A tyrosine on a loop of the target, a lipocalin-like domain-containing protein, lies against both helices of a 70-residue minibinder. From there the site runs across a strand surface bearing further tyrosines and two lysines, and reaches the proline and isoleucine that end the target chain.

Target sequence: MKNAIMLLVLALFATSVHSQSLTQKDLTGTWLVTNVENSSSNLKMATAMKNAIINLYADNSFEIKEKQDDGTYSYKTTTNKNATWSYNPSTQTISTTRSKMTLKVSQSGGKTYFADADSGLKFEVTKPI

Starting binder: MKVLIEKGMTKKELKKLKKKLKKRRKKLKKRGNDDLVTKADVTIAIIEIILERGQAPEEPREYDLTDPND

Every structure and outcome here is computed, and no binding has been measured. Each step makes substitutions in the reference, the best binder up to that point.

## Step 1: I50L

Q: Binder I50, on the second helix, just grazes target I129. Characterise the predicted effect of I50L.

A: Unfavourable: predicted binding suffers, and the starting design remains the reference. The variant has no reliable placement on the target. So slight an original contact does not explain the loss.

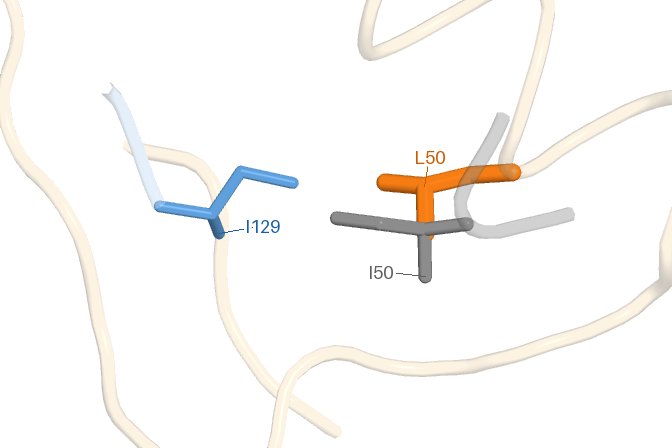
Binder I50L beside target I129, with the old side chain gray, the new one orange and the target blue. In every panel, a dashed line is a polar contact in that particular model; the text follows the consensus of the predictions, so the two can differ.

## Step 2: A45L+I46L+R61M

Q: Binder A45 rests on target Y75, while binder I46 and R61 both lie against target P128 and I129. Would A45L+I46L+R61M strengthen the modelled grip?

A: No, the predicted grip weakens greatly, and all three are dropped. No dependable complex emerges. The new shapes may fit poorly, but the blame cannot be divided.

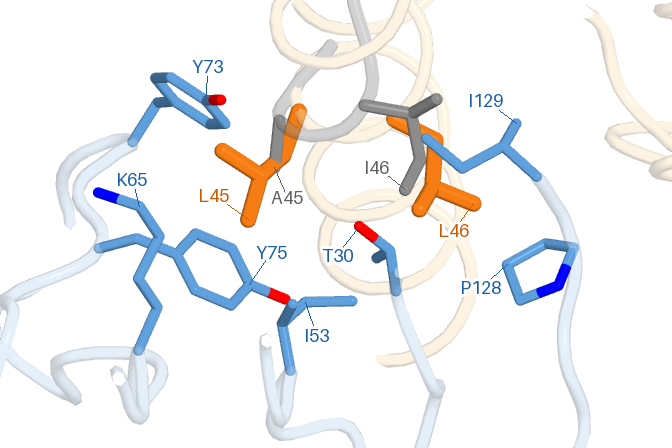
Binder A45L and I46L near target Y75, P128 and I129.

## Step 3: R25I+K29I+R53D

Q: Binder R25 hydrogen-bonds to the backbone of target G71 and T72 and leans on T72 and Y73. Binder K29 also bonds to G71, and binder R53 lies on target Y57 and forms a salt bridge with D59. Does R25I+K29I+R53D confer improved predicted recognition?

A: No, predicted recognition worsens sharply, and the reference stands. The binder's position becomes uncertain. Isoleucine side chains cannot donate hydrogen bonds, and aspartate would repel target D59, so several causes are plausible.

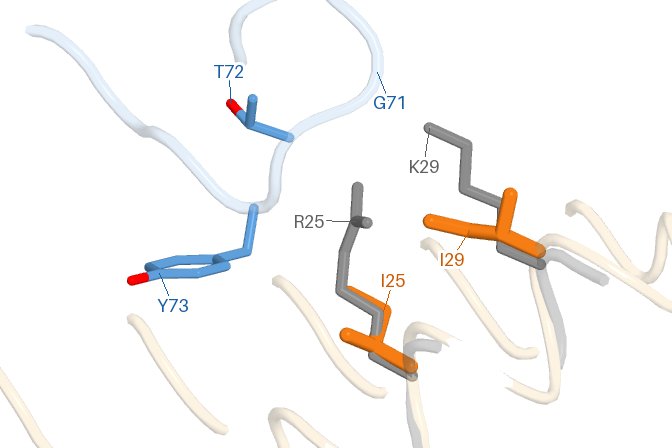
Binder R25I and K29I, laid onto the reference pose, beside target G71, T72 and Y73.

## Step 4: T38L

Q: Binder T38, on the second helix, sits against target N51 and K67. Rate T38L: is it predicted to help, hurt or be neutral?

A: It helps predicted binding and joins the reference. Leucine touches the same two residues. It probably covers the hydrocarbon stem of target K67 better, and it suits a helix more than threonine does.

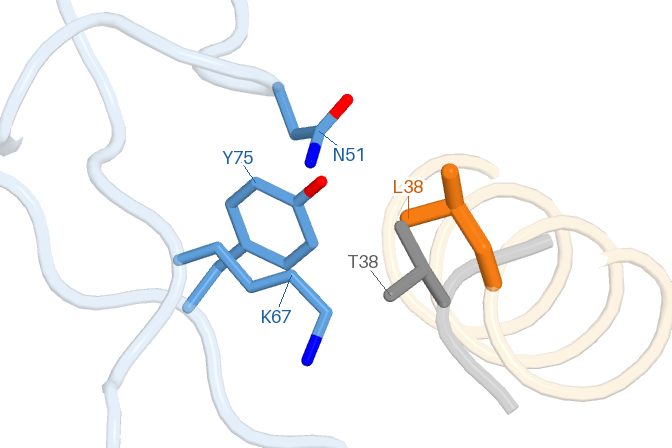
Binder T38L with target N51, K67 and Y75.

## Step 5: R53A

Q: Binder R53 lies on target Y57 and pairs with D59. Compared with the reference, does R53A improve predicted binding?

A: No, predicted binding declines, so arginine stays. Alanine only brushes target I129, and the binder shifts. Binder V42 and A45 find target T34 and L32, but binder R25 and K29 lose their hydrogen bonds to target T72 and G71. The arginine seems to hold the whole binder in register.

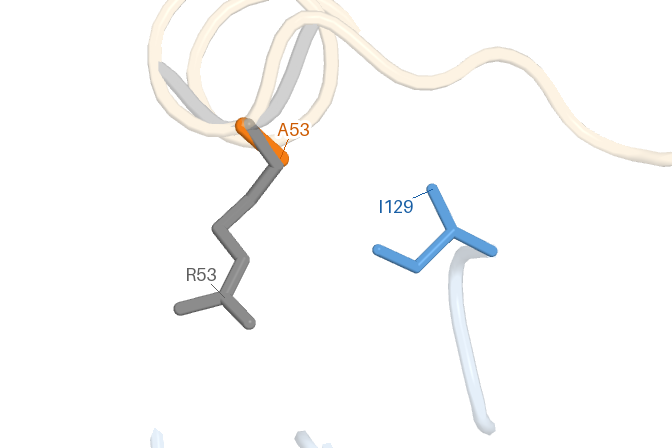
Binder R53A and target I129, with the old binder laid onto the new pose.

## Step 6: K29D+I46V+I49T

Q: Binder K29 bonds to the backbone of target G71, binder I46 meets target P128 and I129, and binder I49 now meets target Y57 and K65. Does modelled binding survive K29D+I46V+I49T intact?

A: No, it is predicted to weaken, and the set is discarded. Binder D29 has no lasting partner, V46 merely grazes target T30, and T49 keeps target Y57 but not K65. All three side chains are shorter, so lost reach is a likely shared cause.

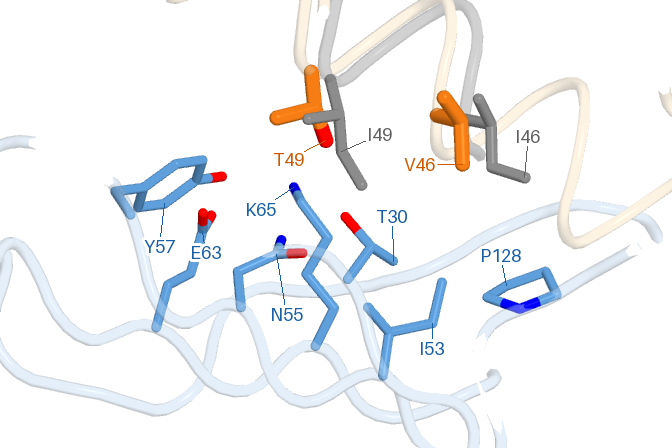
Binder I49T and I46V near target T30, Y57, K65 and P128.

## Step 7: A45M+R53H+Y63W

Q: Binder A45 touches target Y75, binder R53 engages target Y57 and D59, and binder Y63, on a strand, covers target P128 and I129. Characterise the predicted effect of A45M+R53H+Y63W.

A: Unfavourable: predicted binding suffers, and none is kept. Methionine adds contacts with target I53 and K65. Histidine rests on and hydrogen-bonds to target Y57 but lacks the salt bridge, and tryptophan retains only target P128. These losses may outweigh the gains, though no substitution is isolated.

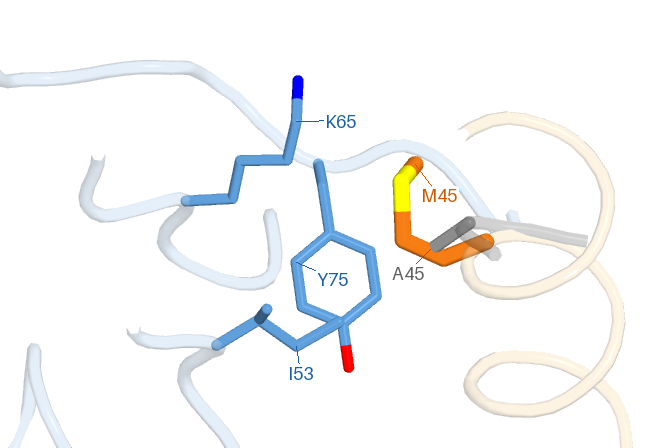
Binder A45M with target I53, K65 and Y75.

## Step 8: L4I

Q: Binder L4, on the first strand, makes no consistent contact with the target. Would L4I strengthen the modelled grip?

A: No, predicted binding stays roughly where it was, and the reference keeps leucine. Isoleucine is likewise out of contact, as fits a conservative change away from the interface.

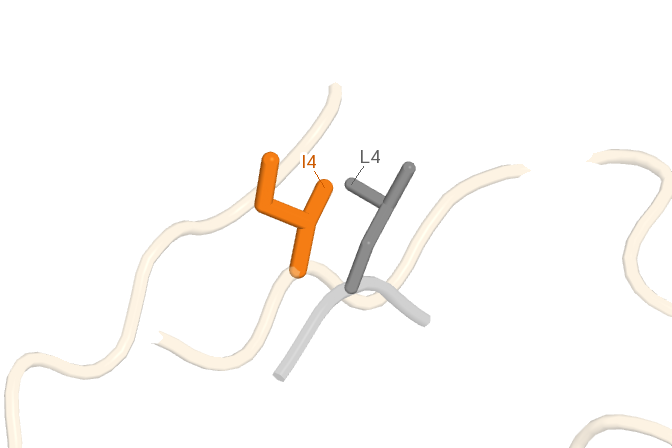
Binder L4I, with no target residue near enough to draw.

## Step 9: R53W

Q: Binder R53 spans the ring of target Y57 and the charge of D59. Does R53W confer improved predicted recognition?

A: No, predicted recognition is far poorer, so R53 remains. The variant finds no trustworthy placement. Like the alanine, aspartate and histidine tried here, tryptophan lacks a long, positively charged arm for target D59, and its rigid bulk may add crowding.

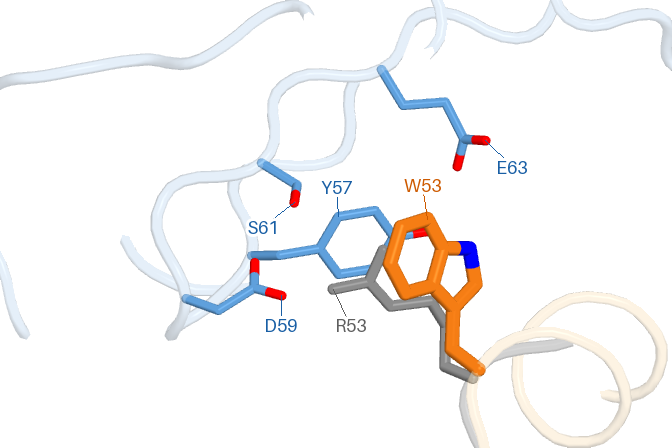
Binder R53W, laid onto the reference pose, near target Y57, D59 and S61.

## Step 10: I49L

Q: Binder I49, on the second helix, nestles against target Y57 and K65. Rate I49L for predicted binding: helps, hurts or neutral?

A: It hurts badly in the prediction and is set aside. Leucine keeps target K65 but loses Y57, and binder K29 loses its bond to target G71. The two isomers are similarly hydrophobic, so shape probably matters here.

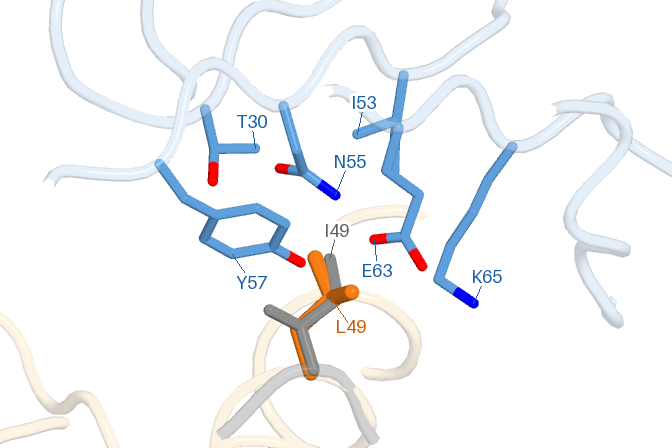
Binder I49L among target I53, N55, Y57 and K65.

## Step 11: L38D+D41E+R61F

Q: Binder L38 contacts target N51 and K67, and binder D41 pairs with K67 and touches Y73. Binder R61 now rests on target I129 and bonds to its backbone. Against the reference, does L38D+D41E+R61F improve predicted binding?

A: No, predicted binding falls, and the reference is unchanged. Both acids form salt bridges with target K67, but position 38 gives up its packing. Phenylalanine lies on target P128 without the hydrogen bond to I129. An extra charge pair evidently does not offset the combined costs.

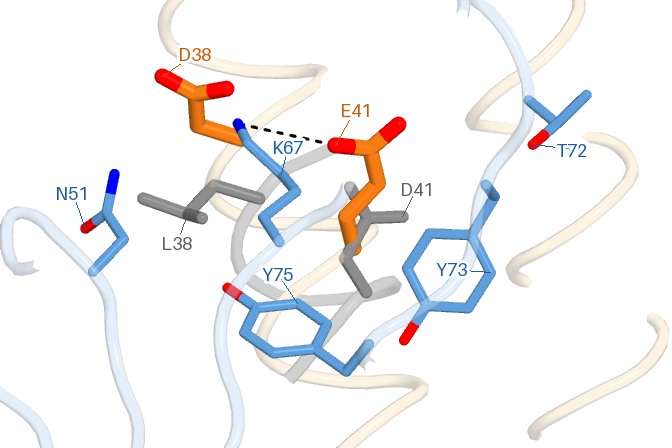
Binder D41E and L38D near target N51, K67 and Y73.

## Step 12: I49P

Q: Binder I49 bridges target Y57 and K65 from within its helix. Does modelled binding survive I49P intact?

A: No, it is predicted to weaken severely, and isoleucine is retained. Proline touches target Y57 alone, the binder moves, and binder R53 comes off that ring. Proline may distort the helix and, like threonine and leucine, it fails to span both partners.

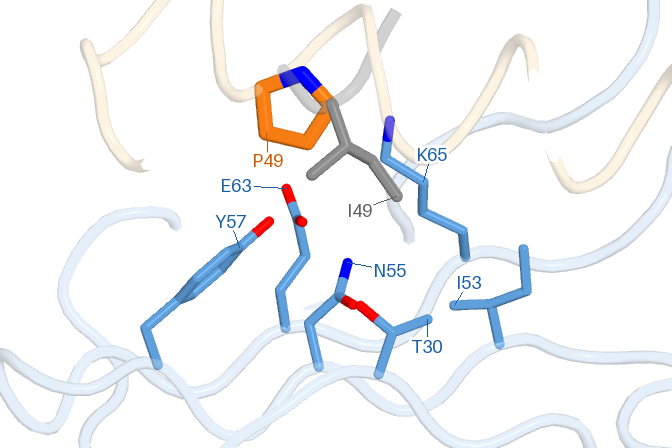
Binder I49P among target I53, N55, Y57 and K65.

## Step 13: V42I+A56Y+R61K

Q: Binder V42 touches target L32 and P128, binder A56 sits in a loop without a regular partner, and binder R61 holds target I129. Characterise the predicted effect of V42I+A56Y+R61K.

A: Favourable: predicted binding improves, and all three enter the reference. Isoleucine lies on target L32, lysine meets target P128, and tyrosine has no persistent contact. Elsewhere, binder R53 gains a hydrogen bond to target S61, while binder Q55 settles on target G29 and bonds to T30. This end of the interface may be better seated, but no single substitution can take the credit.

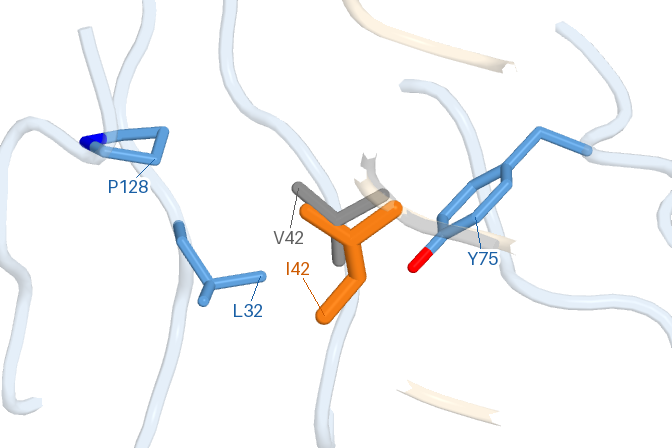
Binder V42I with target L32, Y75 and P128.

## Step 14: I46V

Q: Binder I46 presses against target P128 and I129. Would I46V alone strengthen the modelled grip?

A: No, the predicted grip is much weaker, and I46 stays. One carbon smaller, valine makes no lasting contact. Binder K22 and R25 also lose hydrogen bonds to target Y73 and T72, suggesting that a gap here unsettles distant parts of the interface.

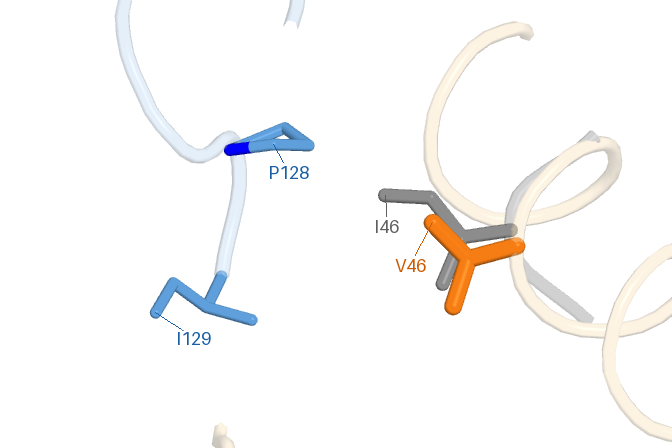
Binder I46V beside target P128 and I129.

## Step 15: D41S

Q: Binder D41 forms a salt bridge with target K67 and lies against it and Y73. Does D41S confer improved predicted recognition?

A: Yes, predicted recognition improves, and this variant becomes the reference. Serine hydrogen-bonds to the backbone of target T72 and Y73 and touches the rings of Y73 and Y75. Binder V37 now meets target T72 and Y73, although binder K22 leaves Y73. A small hydroxyl side chain probably lets the loop sit closer, more than repaying the lost salt bridge.

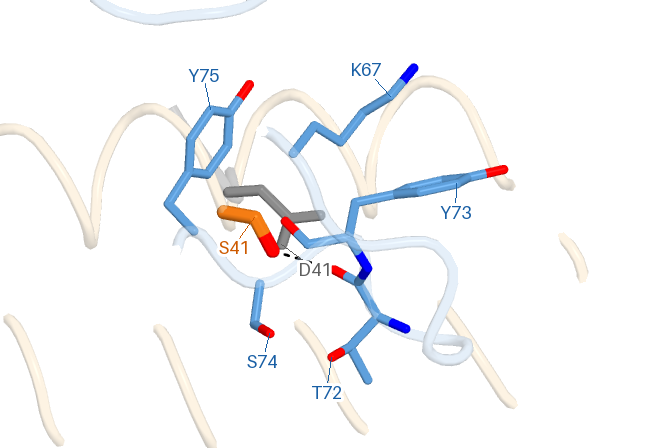
Binder D41S near target K67, T72, Y73 and Y75.

## Step 16: E58D

Q: Binder E58, in a loop, has no stable partner on the target. Rate E58D for predicted binding: helps, hurts or neutral?

A: Neutral in the prediction, so glutamate remains. Aspartate skims target K127, and binder K29 loses its bond to target G71. Keeping the charge at this peripheral position appears to change little overall.

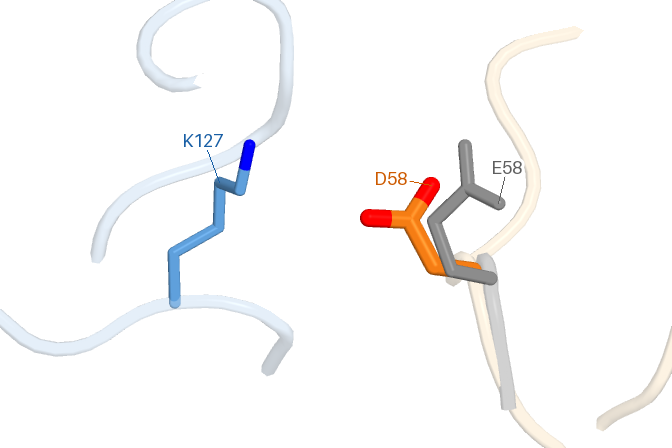
Binder E58D beside target K127.

## Step 17: K61L

Q: Binder K61, on the second strand, now rests on target I129. Compared with the reference, does K61L improve predicted binding?

A: No, predicted binding declines steeply, and lysine is kept. Leucine touches both target P128 and I129, yet binder K29, L38 and I49 lose contacts with target G71, K67 and N55, respectively. Positive charge may suit the target's terminal carboxylate. That would fit the uncharged methionine and phenylalanine too, though both came with other substitutions.

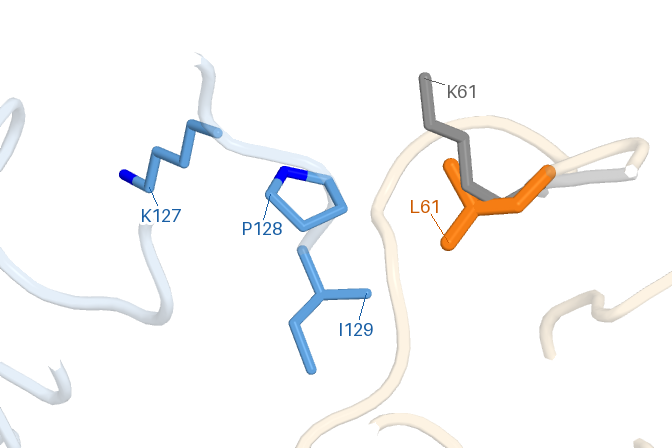
Binder K61L with target K127, P128 and I129.

## What the target wants

The best design comes from step 15 and carries T38L+D41S+V42I+A56Y+R61K. It is predicted to bind far better than the start, with a confidently modelled interface.

Final binder: MKVLIEKGMTKKELKKLKKKLKKRRKKLKKRGNDDLVLKASITIAIIEIILERGQYPEEPKEYDLTDPND

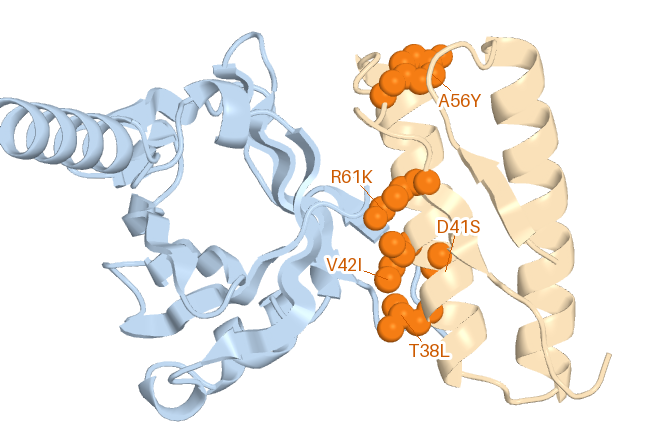
The whole final complex, with the target pale blue, the binder pale orange and side chains that differ from the start as orange spheres.

The predictions favour an interface carried by the binder's second helix. It needs nonpolar leucine at 38 against target K67 and Y73, and small, polar serine at 41 for the backbone of target T72 and Y73. Isoleucine at 46 meets target P128 and I129, and isoleucine at 49 spans target N55, Y57 and K65. Arginine at 53 combines packing on target Y57 with a salt bridge to D59 and a hydrogen bond to S61.

Around this core, the predictions favour a basic residue at binder position 61, near the target's chain end. Binder R25, K29, V37, I42, A45, Q55 and Y63 supply further contacts, though none is tested alone.

The predictions argue against shortening binder I46, reshaping I49, replacing R53, or putting leucine at 50 or 61. They give no support to adding acids opposite target K67, where close fit appears to matter more than charge pairing.